# Fitting a nanobody to 3-deoxy-manno-octulosonate cytidylyltransferase

An aspartate on a helix marks this site on 3-deoxy-manno-octulosonate cytidylyltransferase from Aquifex aeolicus, placing a negative charge near nonpolar side chains.

Target sequence: MRRAVIIPARLGSTRLKEKPLKNLLGKPLIRWVVEGLVKTGERVILATDSERVKEVVEDLCEVFLTPSDLPSGSDRVLYVVRDLDVDLIINYQGDEPFVYEEDIKLIFRELEKGERVVTLARKDKEAYERPEDVKVVLDREGYALYFSRSPIPYFRKNDTFYPLKHVGIYGFRKETLMEFGAMPPSKLEQIEGLEQLRLLENGIKIKVLITENYYHGVDTEEDLKIVEEKLKNL

Starting nanobody: QLQLVESGGGLVQAGGSMRLSCAASGSISGLGMGWHRQAPGKQRELVAAIGFEVTIYDDSVKGRFTISRDNTKNTVYLQMNSLKVEDTAVYYCARYGLGGGGLAYWGQGTQVTVSS

The two are predicted to dock like this:
């Protein structure tokens, strides 16, 4: 099956000015992401509204220029995918500098087996009470029962598997992503502020793979410091 | 801010046809669009939605209604054929995005009245 990893990166950001271009140990944030993904051997496409972001990575991967007024990274991915000759895609966040080939390959393998939507989660006790972190609970076969910013599950007894923090990297079959883009917003999606709940509310299962790998997205100046410190201690 | 303006509503006999239009003040390319309706005393419900190529229809309108879009005119259409009295409602155009907490932009609505 034909496949690609697509990285949405808009220059205009809300918390960090020009986030894709922020310096992370002497290199732009977006270049860390692209370098990591190119090393996987997968087809890598950057989707950006900015010539400046394009210039930073065009030596490494394909770049598609997209409108600046798209509402989200997922819309930016969808915009590019509509014209791509691919069967499977990964939407990889442009602010996630920790890239693991094993996780990328596992997502594609699950999609090839017939899964329509695949994402990741990791064990993370620190995330439980934090509303900025998304928690996920799973059925016996590893499909998401629910995602929430609230502390789920409730621990009547101690447990060593939960809580699970969602890692916002998604694999899609192209046709499923196209269907997703046609769906109106759903009620729980609006209450939680979580786009993936639209999929669940429309009966589309989401397979969740558990990763032991460290992920930390960059959204604030504090995140930059945390990520730089982690990278130094490799 | 994005504005959506519906037009084409009015009075029509049962069995008749009507075409609704929704003009957007900005680009709709790459975005999901839809028509919803609200009958008196009922909640707003989906009628039809369209992505790029994918269309979704409520079962009650399948085979009778067709949603389409013209991205160069930033316009979405709803062709309504074989109209029934139960299709009487205010019809609202909506633009959706993925993400953004499920934010949708709504038009002010156009009344469709189907008389028997």
């Amino acid at each position: 099956m034909r496949r690609a990893v697509i990285i949405p990166a808009r220059l205009g950001s809300t918390r960090l000015k020009e986030k894709p271009l922020k310096n992370l140990l002497g290199k732009p944030l977006i270049r860390w992401v692209v370098e990591g993904l190119v090393k996987t051997g997968e087809r890598v496409i950057l989707a950006t509204d900015s010539e400046r972001v394009k210039e930073v990575v065009e030596d490494l991967c394909e770049v598609f220029l997209t409108p600046s007024d798209l509402p989200s990274g997922s819309d930016r991915v969808l915009y590019v995918v509509r014209d791509l000759d691919v069967d499977l895609i990964i939407n990889y966040q442009g602010d996630e500098p920790f890239v693991y080939e094993e996780d990328i390959k596992l997502i594609f393998r699950e999609l090839e087996k017939g899964e329509r939507v695949v994402t990741l989660a990791r064990k993370d006790k620190e995330a439980y009470e934090r509303p900025e972190d998304v928690k996920v609970v799973l059925d016996r076969e590893g499909y998401a029962l629910y995602f929430s910013r609230s502390p789920i599950p409730y621990f009547r007894k101690n447990d060593t598997f939960y809580p699970l923090k969602h890692v916002g990297i998604y694999g899609f079959r192209k046709e499923t992503l196209m269907e997703f883009g046609a769906m109106p917003p759903s009620k729980l999606e609006q209450i939680e502020g979580l786009e993936q709940l639209r999929l669940l509310e429309n009966g589309i299962k989401i397979k969740v793979l558990i990763t032991e790998n460290y992920y930390h997205g960059v959204d604030t100046e504090e995140d930059l410091k945390i990520v730089e410190e982690k990278l130094k201690n490799l | 801010q994005l504005q959506l303006v519906e037009s084409g509503g009015g009075l029509v006999q049962a069995g008749g046809s009507m075409r609704l239009s929704c003009a957007a003040s900005g680009s709709i390319s790459g975005l999901g669009m839809g028509w919803h309706r609200q009958a008196p005393g009922k909640q707003r419900e989906l009628v039809a939605a369209i992505g790029f190529e994918v269309t979704i229809y409520d079962d009650s309108v399948k085979g009778r209604f067709t949603i389409s879009r013209d991205n160069t005119k930033n316009t979405v259409y709803l062709q309504m054929n074989s109209l029934k009295v139960e299709d009487t409602a205010v019809y609202y155009c909506a633009r959706y995005g993925l993400g953004g907490g499920g934010l949708a932009y709504w038009g002010q609505g156009t009344q469709v009245t189907v008389s028997s």

Every structure and binding verdict here comes from computation, not experiment. Numbering runs sequentially along each chain, without an antibody scheme.

Initially, the binder's CDR3 residue L98 rests against that aspartate, target D75, while nearby glycines hydrogen-bond to the target through their backbones. Each variant modifies the current lead, the best design so far.

## 1. L31→R/L103→M

What happens with arginine in CDR1 and methionine in CDR3?

The pair is predicted to diminish binding and is dropped. R31 gains a salt bridge to target D69, and position 103 stays marginal. CDR3's backbone bonds rearrange, with G99 releasing target E195, which may offset the new bridge.

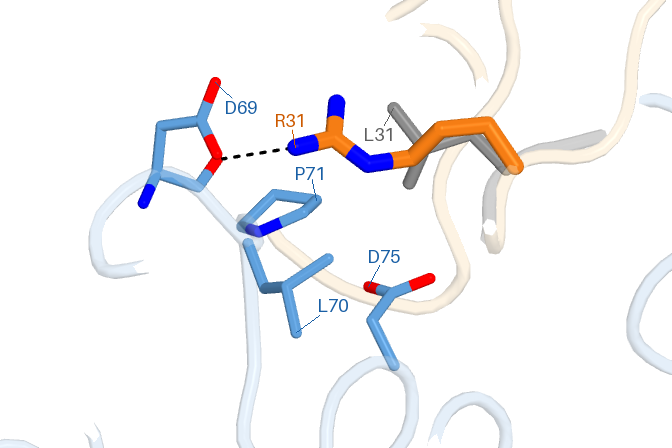
L31→R near target D69 and P71, with the old side chain gray, the new orange and target residues blue. Throughout, dashed lines are the polar contacts of just the one model drawn; a bond that most other predictions lack is treated as absent in the text.

## 2. L31→Y/G99→L

How about tyrosine in CDR1 and leucine in CDR3?

The modelled interaction gets far weaker, so the starting design stays. Y31 bonds to target D69's backbone. L99 packs against target S74, L78 and F180, apparently displacing binder L98, which loses its bonds to target S72 and D75.

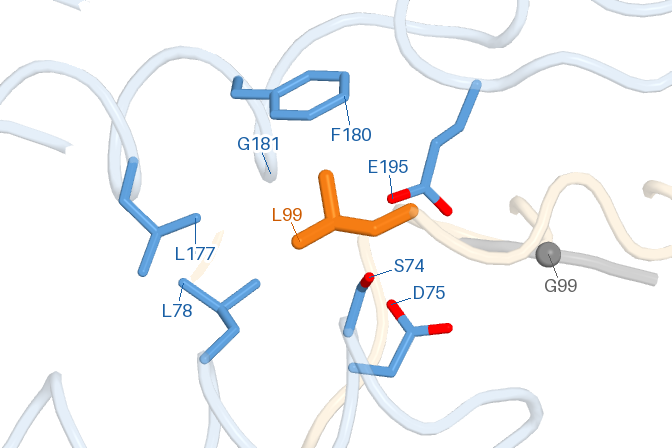
G99→L near target S74, L78 and F180, with the old binder overlaid on the new pose.

## 3. L31→Y/G51→R

What if that tyrosine accompanies an arginine in CDR2?

This variant is expected to be a stronger binder and becomes the current lead. Where glycine hardly reached, R51 forms a salt bridge with target D75, lies against L78 and bonds to G181's backbone. Y31 again bonds to target D69, so this comparison cannot separate their contributions.

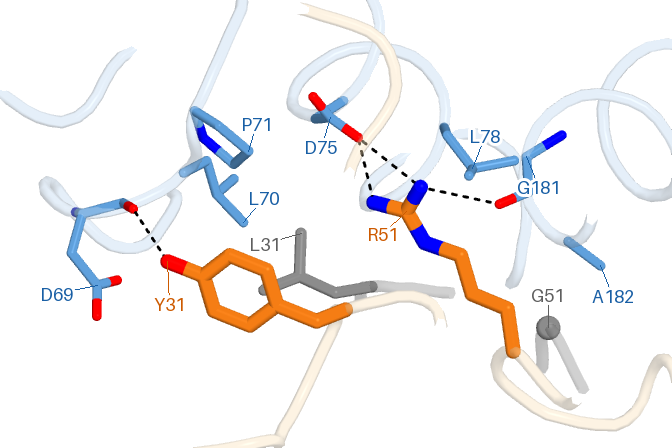
L31→Y/G51→R with target D69, D75, L78 and G181.

## 4. Y31→L/Y96→W

What follows from restoring CDR1's leucine and enlarging a CDR3 ring?

Predicted binding improves slightly, and both mutations carry forward. L31 gives up the bond to target D69. W96 covers target M183, P184 and P185 as tyrosine did, but hydrogen-bonds to the backbone of M183 instead of A182.

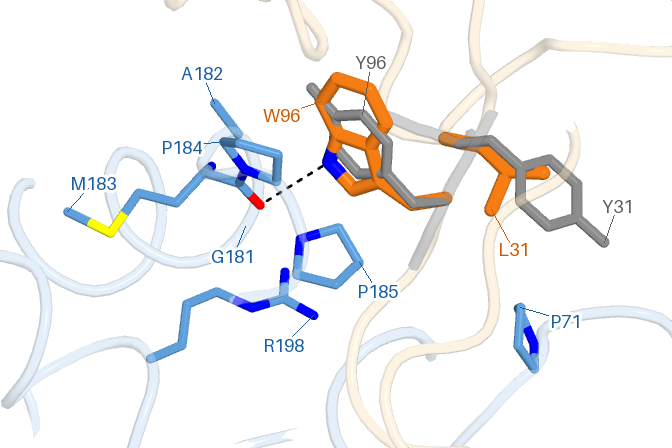
Y31→L/Y96→W with target P71 and M183 through P185.

## 5. E53→D/A104→M

Does a shorter CDR2 acid with a longer CDR3 side chain matter?

Modelled binding holds steady, and neither is kept. D53 loses glutamate's salt bridge to target R82, while M104 settles onto target P185. Loss and gain may cancel.

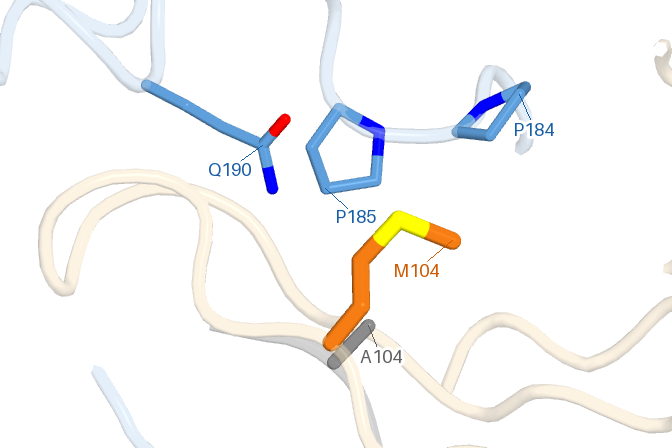
A104→M beside target P184, P185 and Q190.

## 6. G97→Y/L103→V

How does CDR3 respond to tyrosine and valine?

The variant is less likely to bind, by the model, and is set aside. V103 remains peripheral. Y97 reaches target P71 and D75, but binder L31 leaves P71 and E53 loses its salt bridge, suggesting that the ring disturbs existing contacts.

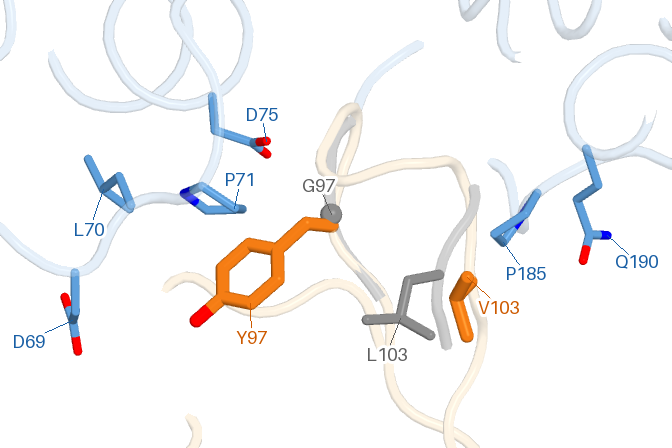
G97→Y/L103→V with target P71, D75, P185 and Q190.

## 7. W96→M/G97→R

What about methionine and arginine side by side in CDR3?

Predicted binding falls sharply, leaving the current lead in place. M96 loses tryptophan's packing and hydrogen bond with target M183, while R97 bonds to target P71's backbone. Either the missing ring or the replaced glycine could be responsible.

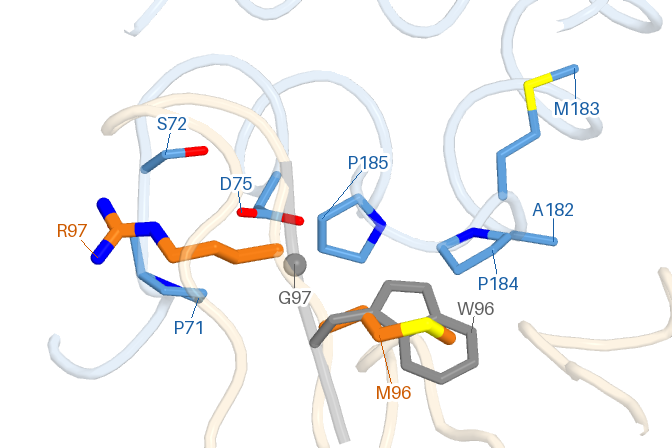
W96→M/G97→R with target P71 and M183 through P185.

## 8. F52→S/L98→G

What happens when side chains shrink in CDR2 and CDR3?

A much weaker binder is expected, and the pair is discarded. F52 lay against target L78, Y79, R82 and M178, whereas serine only grazes the last two. G98 keeps a backbone bond to target D75 but none of leucine's packing. Lost nonpolar burial is the likely cost.

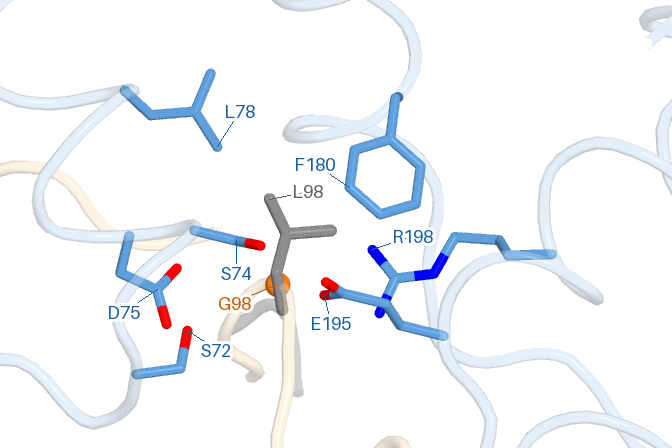
L98→G among target S74, D75 and F180.

## 9. V54→Y/G102→T

How do tyrosine in CDR2 and threonine in CDR3 fare?

The modelled interaction is about as strong, so the current lead stands. Y54 keeps target M178 and trades A182 for E179. T102 loses the backbone bond to target Q190, perhaps balanced by new contacts from binder H36 and W96.

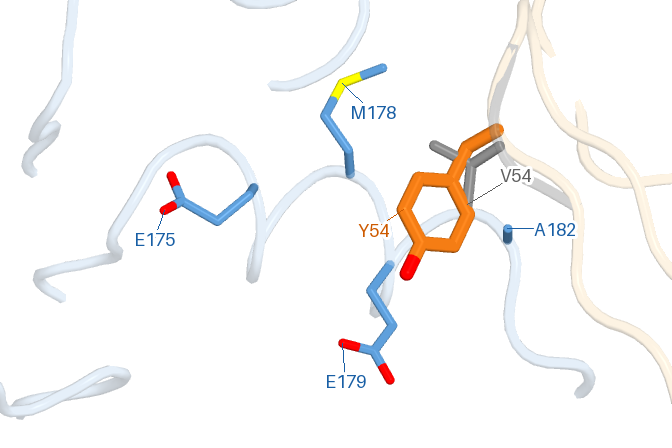
V54→Y beside target M178, E179 and A182.

## 10. A49→I/R51→H

What do isoleucine and histidine do in CDR2?

Together they are predicted to diminish binding greatly, and neither stays. I49 reaches target P184 as binder L46 loses it. H51 preserves arginine's packing but lacks the salt bridge to target D75, plausibly because histidine is shorter and mostly neutral.

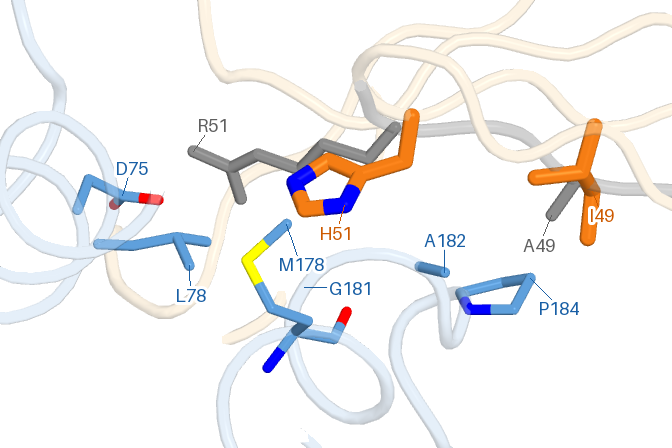
A49→I/R51→H with target D75, L78 and P184.

## 11. E53→D/G99→P

Suppose the shorter CDR2 acid comes with a CDR3 proline?

Binding becomes far less likely, by the model, and both are dropped. D53 leaves target R82. P99 touches target E195 but, lacking an amide hydrogen, cannot donate glycine's bond. Since variant 5 tolerates D53, proline is the likelier cause.

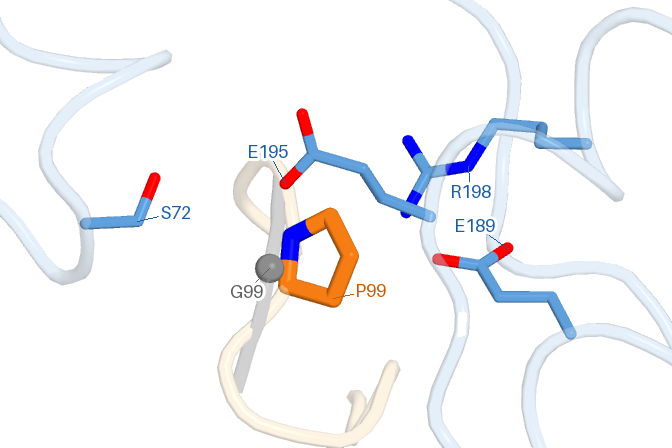
G99→P near target S72, E195 and R198.

## 12. W96→Y

What does returning this CDR3 position to tyrosine do?

The modelled interaction gets weaker, so W96 remains. Tyrosine covers the same target stretch without bonding to M183's backbone. This isolated change favors tryptophan, probably for its broader ring and the placement of its hydrogen-bond donor.

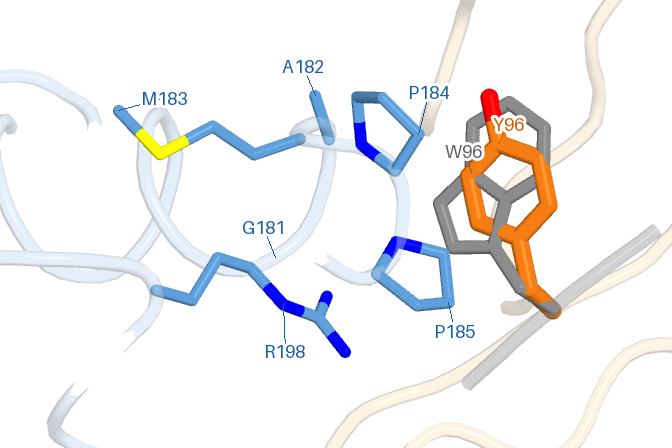
W96→Y against target M183, P184 and P185.

## 13. V54→Y/W96→E

How does tyrosine in CDR2 combine with glutamate in CDR3?

This variant is expected to bind far more weakly and is discarded. Its placement is too uncertain for contacts to be read. Variant 9 tolerates Y54, so suspicion falls on putting a charge where tryptophan covered the target's methionine and prolines.

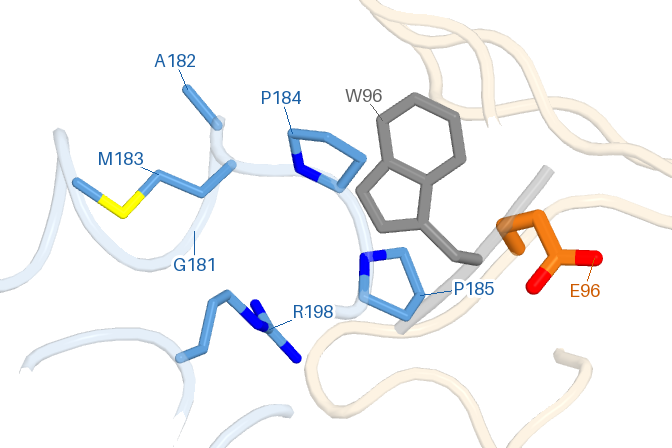
W96→E with target M183, P184 and P185.

## 14. L31→Y

What does the CDR1 tyrosine do alone?

Predicted binding hardly moves, and L31 stays. Y31 adds its bond to target D69, while contacts elsewhere come and go, with binder E53 losing its salt bridge. This suggests that R51 supplies the gain in variant 3.

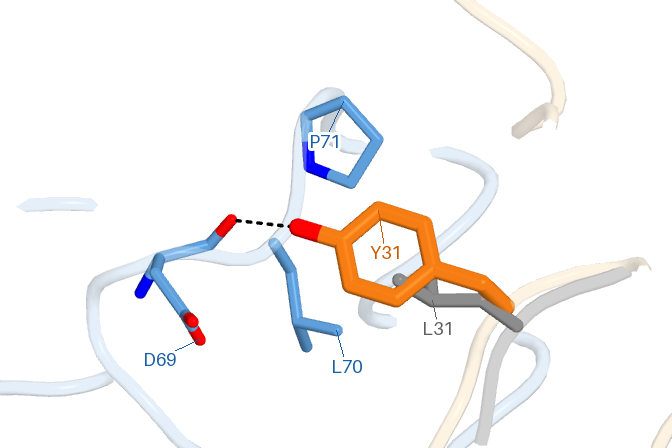
L31→Y beside target D69, L70 and P71.

## 15. G30→N

What if a CDR1 glycine becomes asparagine?

The mutation is predicted to boost binding slightly and joins the current lead. Glycine had no steady contact, whereas N30 rests against target Y79. Binder H36 also gains target P184, and W96 bonds to target A182. The interface seems to widen without sacrificing anything.

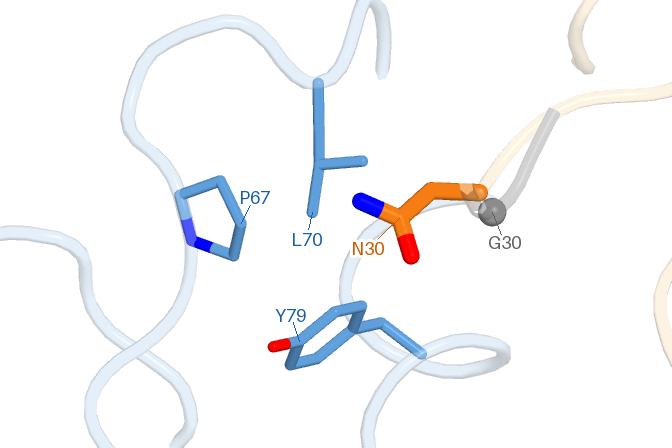
G30→N near target P67, L70 and Y79.

## 16. G99→H

How does histidine compare with this CDR3 glycine?

The modelled interaction gets slightly weaker, so glycine stays. H99 engages target P71 and S72 but gives up the backbone bond to E195. Binder L98 also stops packing against target D75, and the new contacts apparently fall short of compensating.

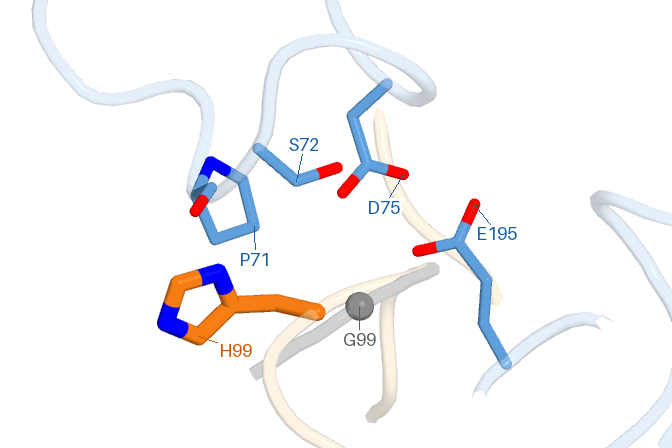
G99→H among target P71, S72 and E195.

## 17. L31→M

Does a more flexible nonpolar residue change anything in CDR1?

Expected binding is about the same, and leucine is retained. Both side chains lie against target P71, a contact that appears undemanding about shape.

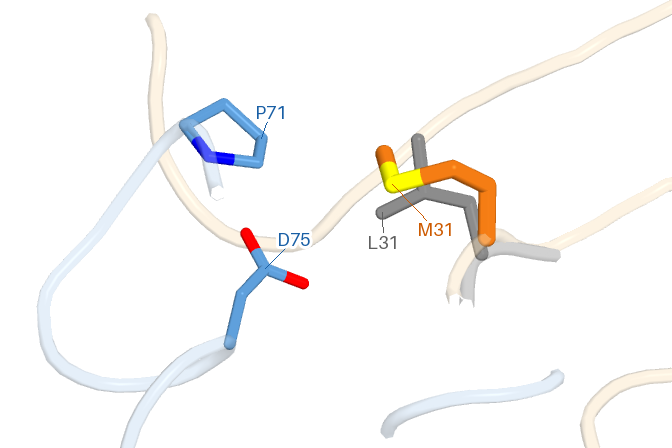
L31→M beside target P71 and D75.

## 18. I56→L/G99→S

What comes of leucine in CDR2 and serine in CDR3?

The variant is about as likely to bind, by the model, and is not adopted. L56 preserves packing against target A182 and M183. S99 exchanges the bond to target E195 for contact with P71 and S72, perhaps tolerated because serine is small.

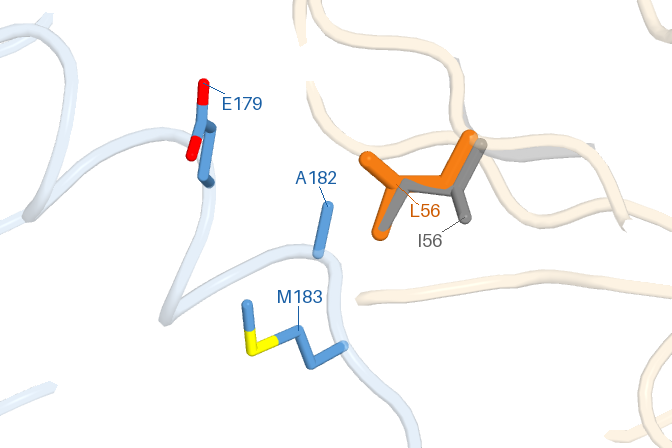
I56→L near target E179, A182 and M183.

## What this target wants

The best design carries G30→N/G51→R/Y96→W. It is predicted to bind far better than the start, with a confidently modelled interface.

Final sequence: QLQLVESGGGLVQAGGSMRLSCAASGSISNLGMGWHRQAPGKQRELVAAIRFEVTIYDDSVKGRFTISRDNTKNTVYLQMNSLKVEDTAVYYCARWGLGGGGLAYWGQGTQVTVSS

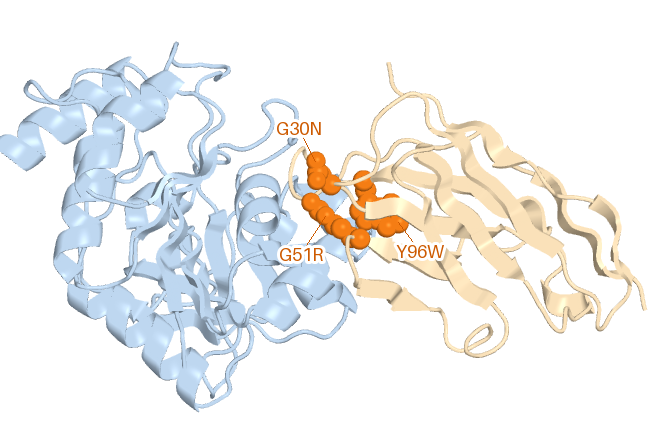
The final complex, with the target pale blue, the binder pale orange and mutated side chains as orange spheres.

The predictions favor a long, positive side chain at binder position 51 to meet target D75, and tryptophan at 96 over target M183 through P185. They support keeping bulky nonpolar residues at binder positions 52 and 98, though these are tested only together. Asparagine at 30 adds a little against target Y79.

Binder positions 31, 54 and 56 accept some alternative nonpolar or aromatic residues. CDR3 appears to prefer glycine at 97 and glycine or serine at 99. The predictions argue against bulk at those two positions, proline at 99, losing the ring at 96, and new contacts that displace established ones.